Designing a nanobody against hypoxanthine phosphoribosyltransferase

The target, hypoxanthine phosphoribosyltransferase, in the form modelled here: MREELEEKIEKVLIDEESLTKRIKQLASQINEYYKDKNELVIVGILKGSIMFMAELSKNININCTLEFMDVSSYGASTESSGNVKIMKDLDTDITNKEVLLVEDIIDTGRTLEALRRSLEKRGANSVKIVALLDKPERRLIEIKADWVGFKIPNEFVVGFGLDYNQLYRNLPFIGVLKREVYE

The starting nanobody, with residues numbered sequentially along the chain: QVQLVESGGGSVQAGGSLRLSCAASGKIPRIFSMGWFRQAPGKEREGVAALLTYDDYTYYADSVKGRFTVSLDNAKNTVYLQMNSLKPEDTALYYCAAHEGVINLDNSNLDTLYWGQGTQVTVSA

Predicted complex (target, then binder):
């Protein structure tokens, strides 16, 4: 039962109402930035961005295509290559399109930077990044999202799409997972 | 235990300015956000402004947006509220608040906050 998962939460870091309000603010900023464009390709990075992508996209006023990618951090273990393995790619051509990557959390930044460069190489007019969460203390490379919901401390967070062992994604809030669960 | 001590309250004419301070002391191991609430006589306590201690994100109640600015001095563990263009309806007891998560200015999580004693702000017409 979801209530049993909630017992594993040390504290609620960001409640559902706060998430909703901040995501609406992010959407408003994004709408203003793209106000003179005819369309926007919004790309959610599976699986963690699923709830953020859903909430964000319904507040976007611009004609948009919703796309998803599934990329594996598994291939990124060879850090010198900078390669990512794409498990599911885009369905549409992004040549000369405005692209907005939607990410749940920026941790080390390596996979996201490699993905941004790959999409630019495909001929996208621009590739911008919105992240719900940012852990700047975990950064291995210098990358910045163009919009960030919340900067957070180096805590193990779950909920609102973020998981531990595929669980906790359906919690409507961001919570700090109790240490005994993952250690 | 977290202790919060407000200062800077007082009386001012409408259109004037005041700056409130809130010094945090004691054990502050997990404070993620700090902010300000206020309570006018006969009214419910309401959120005014807040910020995240790990971020430059500040947020405000609609009634004060554009007039009030919240800021943090991490070196002094002190949060400030700069109040400009004050109106008589801003008259209230102002409370500093701290939270281990995100403060919700719409009062949905008041029981989980740490509170100061309050400082009075009075705005005369």
């Amino acid at each position: 039962m979801r209530e049993e998962l909630e017992e594993k939460i040390e504290k609620v870091l960001i409640d559902e109402e706060s998430l909703t309000k901040r995501i609406k603010q992010l959407a408003s900023q994004i709408n203003e930035y793209y106000k003179d464009k005819n369309e926007l390709v919004i790309v959610g990075i599976l699986k963690g961005s699923i709830m953020f992508m859903a909430e964000l996209s319904k507040n976007i006023n611009i004609n948009c295509t919703l796309e998803f990618m599934d990329v594996s951090s598994y291939g990124a273990s060879t850090e010198s290559s900078g390669n990512v393995k794409i498990m599911k790619d885009l369905d549409t051509d992004i040549t000369n399109k405005e692209v907005l990557l939607v990410e749940d959390i920026i941790d080390t930044g390596r996979t996201l930077e490699a993905l941004r460069r790959s999409l630019e190489k495909r001929g996208a007019n621009s590739v911008k990044i919105v992240a719900l969460l940012d852990k700047p203390e975990r950064r291995l490379i210098e990358i910045k999202a163009d919009w960030v919901g919340f900067k957070i401390p180096n805590e193990f967070v779950v909920g609102f799409g973020l998981d531990y062992n595929q669980l906790y994604r359906n919690l409507p809030f961001i919570g700090v997972l109790k240490r005994e669960v993952y250690e | 235990q977290v202790q919060l001590v407000e200062s800077g309250g007082g009386s001012v004419q409408a259109g004037g300015s005041l700056r409130l301070s809130c010094a945090a002391s004691g054990k502050i191991p997990r404070i993620f956000s700090m902010g300000w609430f206020r309570q006018a006589p006969g009214k419910e306590r309401e959120g005014v402004a807040a910020l995240l201690t790990y971020d430059d994100y500040t947020y405000y109640a609609d009634s004060v947006k554009g007039r009030f600015t919240v800021s943090l001095d991490n070196a002094k563990n002190t949060v400030y509220l700069q109040m400009n263009s004050l109106k008589p309806e801003d008259t209230a007891l102002y409370y500093c608040a701290a939270h281990e998560g995100v403060i919700n200015l719409d009062n949905s999580n008041l029981d989980t906050l740490y509170w100061g004693q309050g400082t009075q702000v009075t705005v005369s017409a």

Every structure and every binding result described here is a computer prediction, and none has been measured in a laboratory.

The first trial makes a single mutation in the binder's CDR1, F32Y. It is predicted to make binding stronger. In the starting design, F32 lies against the target's L13, I152 and P153, a largely greasy patch. Y32 keeps all of those contacts, and its side chain adds a hydrogen bond to the backbone of the target's K151. Elsewhere, the binder's N104 gains a hydrogen bond to the target's D15. The likely reason for the gain is that tyrosine keeps the aromatic ring of phenylalanine and adds a polar hydroxyl. F32Y is carried forward into the working design.

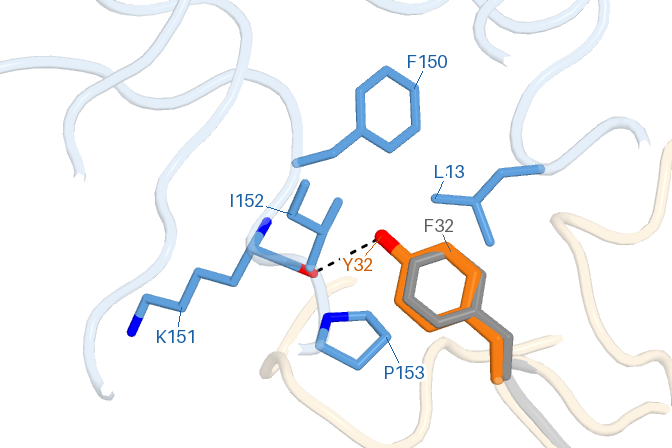
Close-up of F32Y, with the old F32 in gray, the new Y32 in orange and the target's L13, F150, K151, I152 and P153 in blue. In every panel, a dashed line is a polar contact in that particular model; some don't hold up in repeat predictions, and the text doesn't count them.

The next trial makes three mutations in CDR3 together: E100L, V102R and N107R. In this model, the trio appears to leave the binder much worse at binding the target. In the working design, E100 lightly touches the target's K11 and L13, V102 pairs backbone to backbone with L13 and rests on I14 and F150, and N107 grazes E17. The model cannot place the triple variant on the target with any confidence, so its new contacts are unknown. One plausible cause is the charged R102 replacing a greasy valine beside I14 and F150, but this trial cannot separate the three changes. The working design stays as it was.

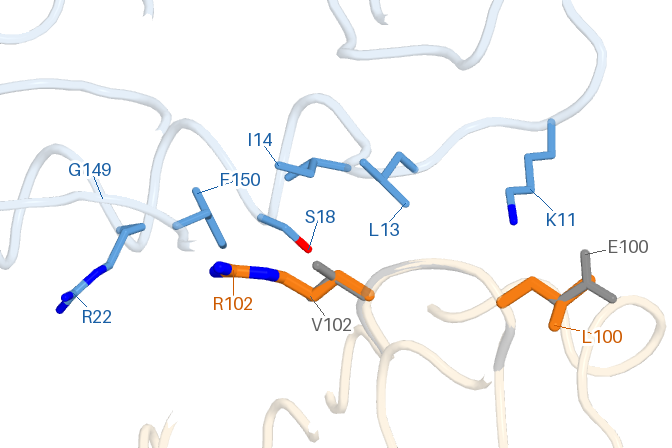
Close-up of E100L and V102R, laid onto the earlier design's pose, with the target's K11, L13, I14, S18, R22, G149 and F150.

Another trio follows, one mutation in each CDR: Y32P, D55S and G101H. Against the target, this variant is predicted to perform far worse than the working design. Y32 brings the contacts described in the first trial, D55 in CDR2 rests against the target's K151, and G101 in CDR3 only brushes V12 and L13. No reliable placement emerges for the variant. Proline has neither an aromatic ring nor a hydroxyl, so the loss of Y32's contacts may contribute, but the blame cannot be divided among the three. The working design is kept.

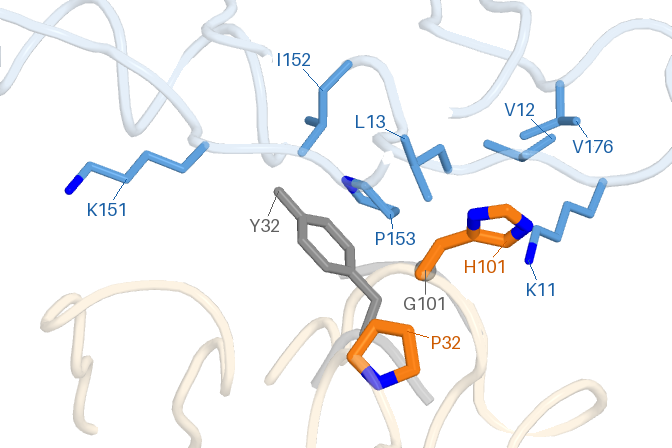
Close-up of Y32P and G101H, laid onto the earlier design's pose, with the target's K11, V12, L13, K151, I152, P153 and V176.

The next trial tests position 100 alone, with E100T. Following this mutation, predicted binding to the target is greatly reduced. E100 makes only slight contact with K11 and L13, yet without it the model loses confidence in where the binder sits. Threonine is polar but uncharged, so the loss may reflect a missing negative charge near the positive K11. Contacts this light do not by themselves explain so large a drop. The mutation is dropped.

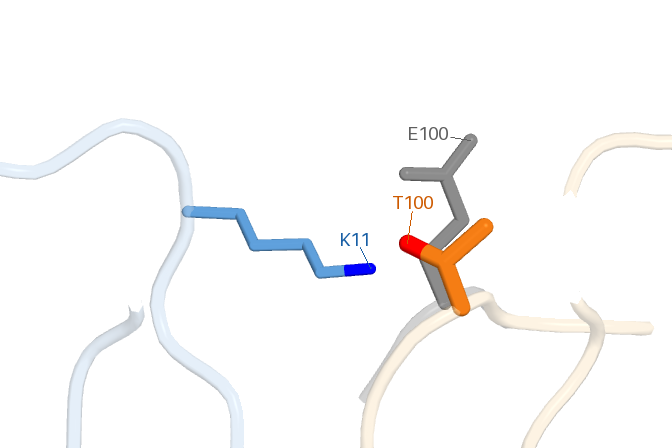
Close-up of E100T, laid onto the earlier design's pose, with the target's K11.

E100L now appears by itself. It is the E100L variant whose binding to the target is assessed here, and that binding is predicted to be far weaker than that of the working design. Again the binder has no dependable position on the target. Leucine, like threonine, carries no charge to set against K11, which may be why it fares no better. The result also sheds light on the earlier trio: E100L alone is enough for a large predicted loss, so that trial says little about V102R or N107R. The working design does not change.

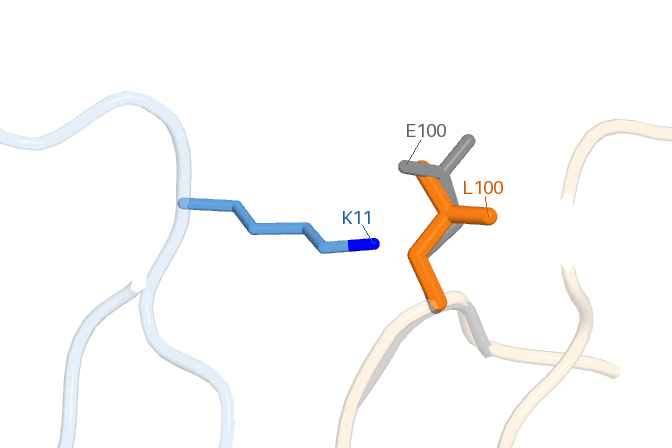
Close-up of E100L, laid onto the earlier design's pose, with the target's K11.

Attention moves to CDR2 with D55N. The binder with this mutation is predicted to bind the target far less avidly than the working design. D55 rests against K151, in a loop of the target. Asparagine is close to aspartate in size and is still polar, but it lacks the negative charge. That suggests the charge matters beside a lysine, although the contacts alone do not account for the size of the loss, and the variant's own pose is too uncertain to read. D55 is retained.

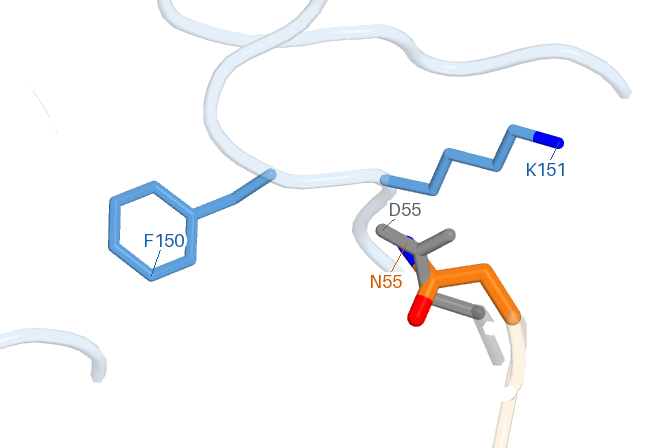
Close-up of D55N, laid onto the earlier design's pose, with the target's F150 and K151.

The same position is tried with threonine, D55T. This mutation is predicted to make binding far weaker. As with asparagine, the model gives no trustworthy arrangement of the complex. Threonine can still form hydrogen bonds but has no charge, so the inference drawn from D55N holds here too: a polar side chain seems not to be enough next to K151. The working design keeps its aspartate.

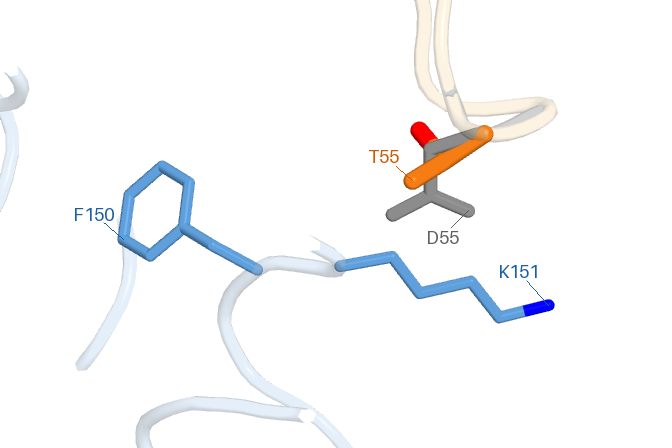
Close-up of D55T, laid onto the earlier design's pose, with the target's F150 and K151.

Back in CDR3, the next mutation is E100W. In this model, it appears to leave the binder much worse at binding the target. Tryptophan offers a large aromatic surface where E100 lightly touched K11 and L13, but the predicted complex again falls apart into uncertainty. Small and polar, greasy, or broad and aromatic, every replacement tried at position 100 lacks the negative charge, which remains the simplest explanation. E100 stays.

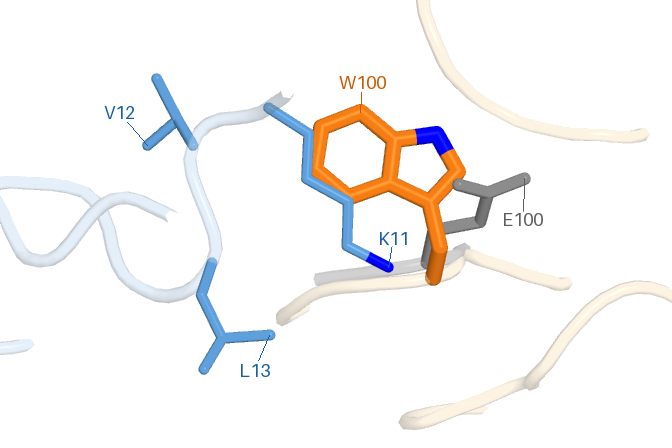
Close-up of E100W, laid onto the earlier design's pose, with the target's K11, V12 and L13.

The next trial is N104Y, also in CDR3. Against the target, this variant is predicted to perform far worse than the working design. N104 forms hydrogen bonds to the target's D15, in a loop, and E17, at the start of a helix. With tyrosine the model finds no settled pose. Tyrosine is much bulkier than asparagine and may not fit where the compact side chain did, though this cannot be checked without a reliable structure. N104 is kept.

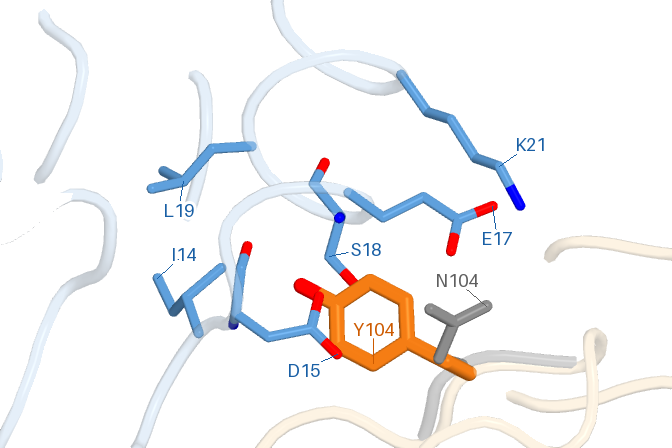
Close-up of N104Y, laid onto the earlier design's pose, with the target's I14, D15, E17, S18, L19 and K21.

Position 104 is tried again with N104H. Following this mutation, predicted binding to the target is enhanced. H104 keeps the hydrogen bonds to D15 and E17, adds one to S18, and lies against both acidic residues. Around it, the backbone of the binder's R30 gains a hydrogen bond to K11, while V102 shifts its contact from F150 to S18. Histidine is smaller than tyrosine and more polar, which may be why it suits this acidic, polar patch. N104H is carried forward.

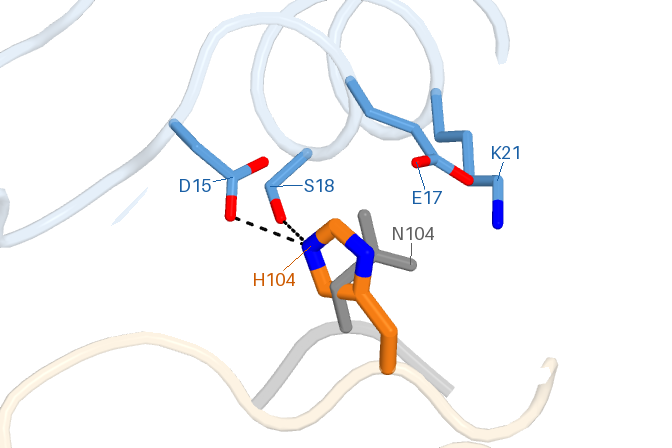
Close-up of N104H with the target's D15, E17, S18 and K21.

Three mutations come next: Y54L in CDR2, with H104N and D106R in CDR3. H104N restores the earlier asparagine. It is this triple variant whose binding to the target is assessed here, and that binding is predicted to be stronger than that of the working design. L54 touches the same K151, I152 and P153 that Y54 did. N104 keeps its hydrogen bonds to D15 and E17 but loses the one to S18. The clearest change is at 106, where D106 sat near the like-charged E17 and R106 instead forms a salt bridge with it. E100 also gains a salt bridge with K11. Replacing repulsion with attraction at E17 is a likely contributor, but no single mutation can be given the credit. All three are carried forward.

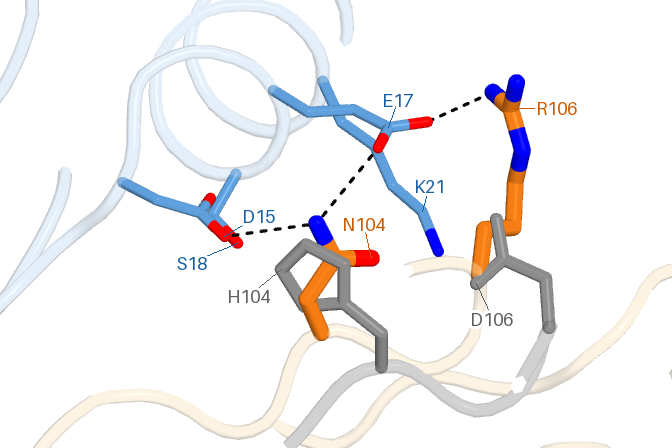
Close-up of H104N and D106R with the target's D15, E17, S18 and K21.

The next trial combines Y57N in CDR2 with V102I and R106H in CDR3. The binder with these mutations is predicted to bind the target less avidly than the working design. Y57 lies against R22, Q25 and F150 and hydrogen-bonds to Q25, whereas N57 merely skims R22 and G149. I102 keeps the backbone pairing with L13 and the contact with I14, but trades F150 for S18. H106 loses the salt bridge to E17. The smaller N57 and the weakened charge pairing may both contribute, in shares that cannot be told apart. The working design is unchanged.

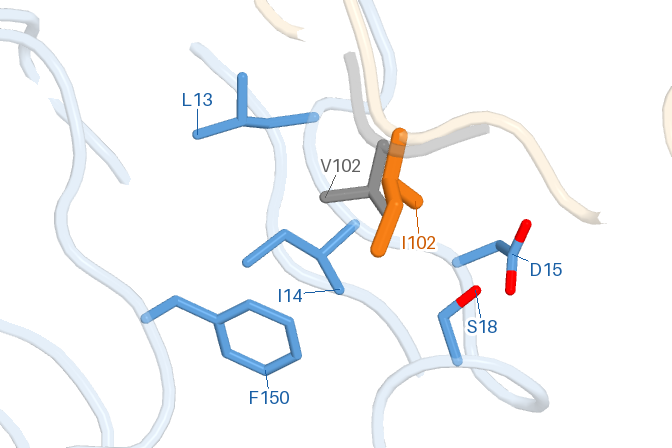
Close-up of V102I with the target's L13, I14, D15, S18 and F150.

Another combination takes in L54P and Y57L, both in CDR2, and V102I in CDR3. Together they are predicted to make binding far weaker. The working design's L54 covers K151, I152 and P153, and Y57 and V102 both reach F150. The variant has no pose that can be relied on. Leucine at 57 has no hydroxyl or aromatic ring, so the loss of tyrosine's contacts is one possible factor, but the mutations are not isolated. None is adopted.

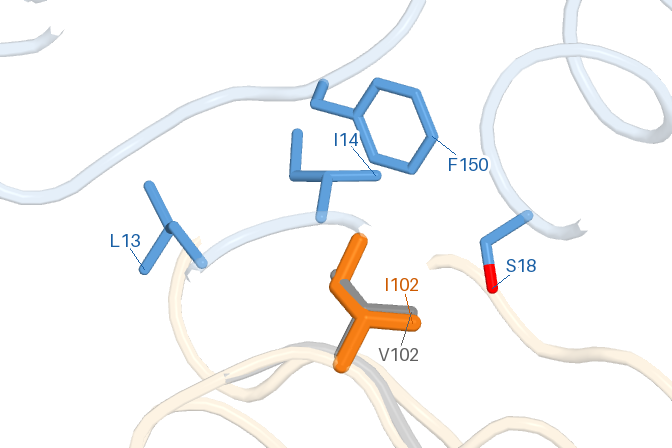
Close-up of V102I, laid onto the earlier design's pose, with the target's L13, I14, S18 and F150.

Now a single mutation, N104K, places a positive charge in the acidic patch. In this model, it appears to leave the binder worse at binding the target. K104 gains a salt bridge with E17 and still lies against D15, but N104's hydrogen bonds are gone. Nearby, Y32 loses its contact with the side of K151, V102 moves from F150 to S18, and R106 no longer rests against E17. Since E17 already has a positive partner in R106, a second one may add too little to repay these losses. N104 stays.

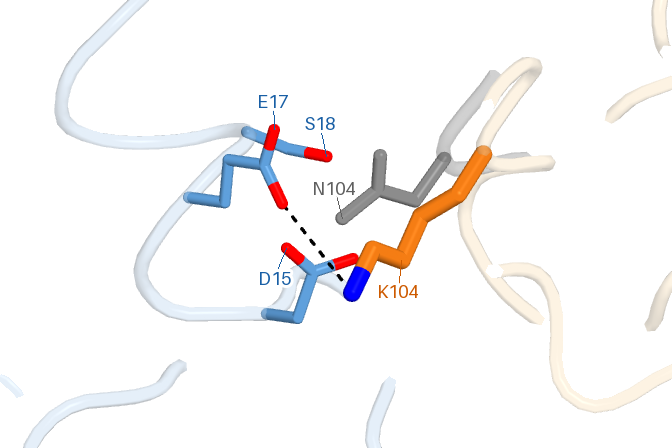
Close-up of N104K with the target's D15, E17 and S18.

Y57D tests position 57 alone. Against the target, this variant is predicted to perform worse than the working design. The broad contact with R22, Q25 and F150 disappears, as does the hydrogen bond to Q25, and D57 only grazes R22 and G149. D55 also loses its hydrogen bond to the backbone of K151, and R106 its contact along E17. Aspartate is probably too small to replace tyrosine here, and its charge near R22 does not make up the difference. Y57 is retained.

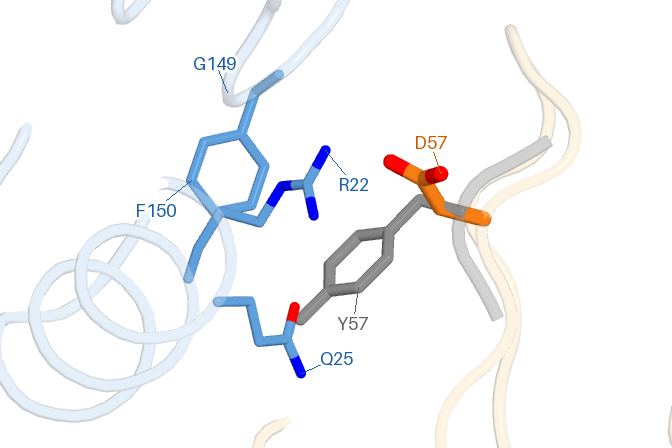
Close-up of Y57D with the target's R22, Q25, G149 and F150.

The next trial returns to CDR1 with Y32W. Following this mutation, predicted binding to the target is reduced. W32 still covers L13, I152 and P153 and newly reaches E155, but it loses both the hydrogen bond to the backbone of K151 and the contact with that residue. Tryptophan is aromatic but has no hydroxyl, so the lost hydrogen bond is a likely reason, in keeping with the gain from F32Y. The working design keeps Y32.

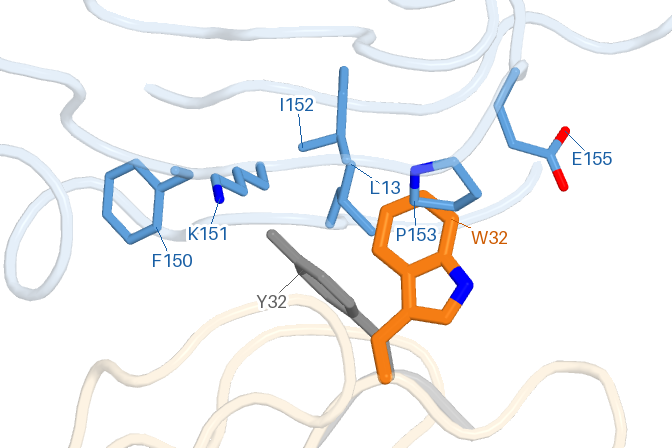
Close-up of Y32W with the target's L13, F150, K151, I152, P153 and E155.

G101P, in CDR3, is the last mutation tried. It is this variant whose binding to the target is assessed here, and that binding is predicted to be far weaker than that of the working design. G101 has only a passing contact with V12 and L13, which does not explain so large an effect, and the variant has no confident placement. Proline is larger and more rigid than glycine, so the loop may need glycine's small size or freedom at this point. The mutation is not adopted.

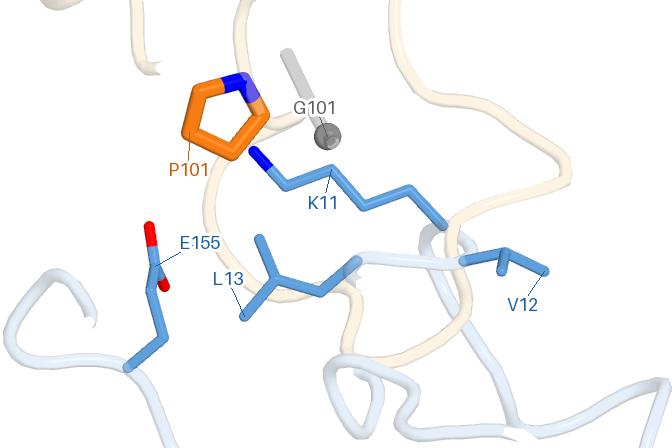
Close-up of G101P, laid onto the earlier design's pose, with the target's K11, V12, L13 and E155.

The overall best is therefore the design that came out of the trial of Y54L, H104N and D106R. It differs from the start by F32Y, Y54L and D106R, and is predicted to bind far better than the starting nanobody. Its sequence: QVQLVESGGGSVQAGGSLRLSCAASGKIPRIYSMGWFRQAPGKEREGVAALLTLDDYTYYADSVKGRFTVSLDNAKNTVYLQMNSLKPEDTALYYCAAHEGVINLRNSNLDTLYWGQGTQVTVSA

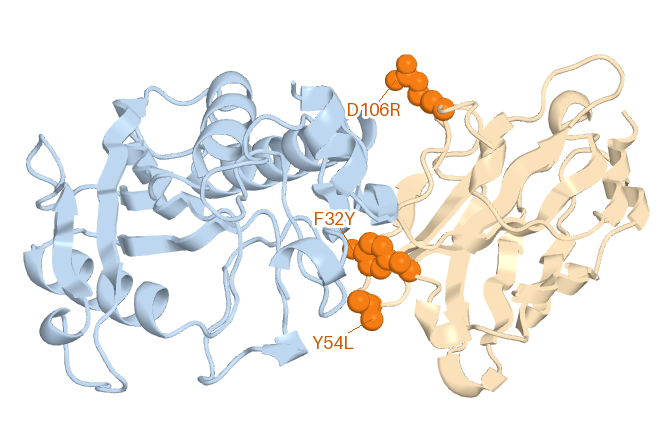
The whole final complex, with the target in pale blue, the binder in pale orange and the side chains that differ from the start as orange spheres.

Taken together, the predictions favor a binder that matches three neighboring surfaces of this target. At the loop from F150 to P153, they favor tyrosine at 32, which pairs an aromatic ring with a hydrogen bond to the backbone of K151; phenylalanine and tryptophan both do worse. They also favor aspartate at 55, where uncharged polar stand-ins are costly, and tyrosine at 57, which reaches across to R22 and Q25 on the helix. Leucine at 54 suits the greasy part of this loop, though it was only tested alongside other changes.

Along the strand that holds K11, L13 and I14, the predictions favor a negative charge at 100 to face K11, and glycine at 101. Valine at 102 pairs with the strand and touches I14 and F150, but no trial isolates a replacement for it.

At the acidic patch of D15 and E17, they favor a compact side chain that can hydrogen-bond at 104. Asparagine and histidine both serve, while tyrosine and lysine do not. Arginine at 106 offers E17 an opposite charge, with the caution that it too arrived in company. What the predictions advise against is removing the charges at 55 or 100, shrinking the tyrosine at 57, crowding position 104, or placing a negative charge beside E17.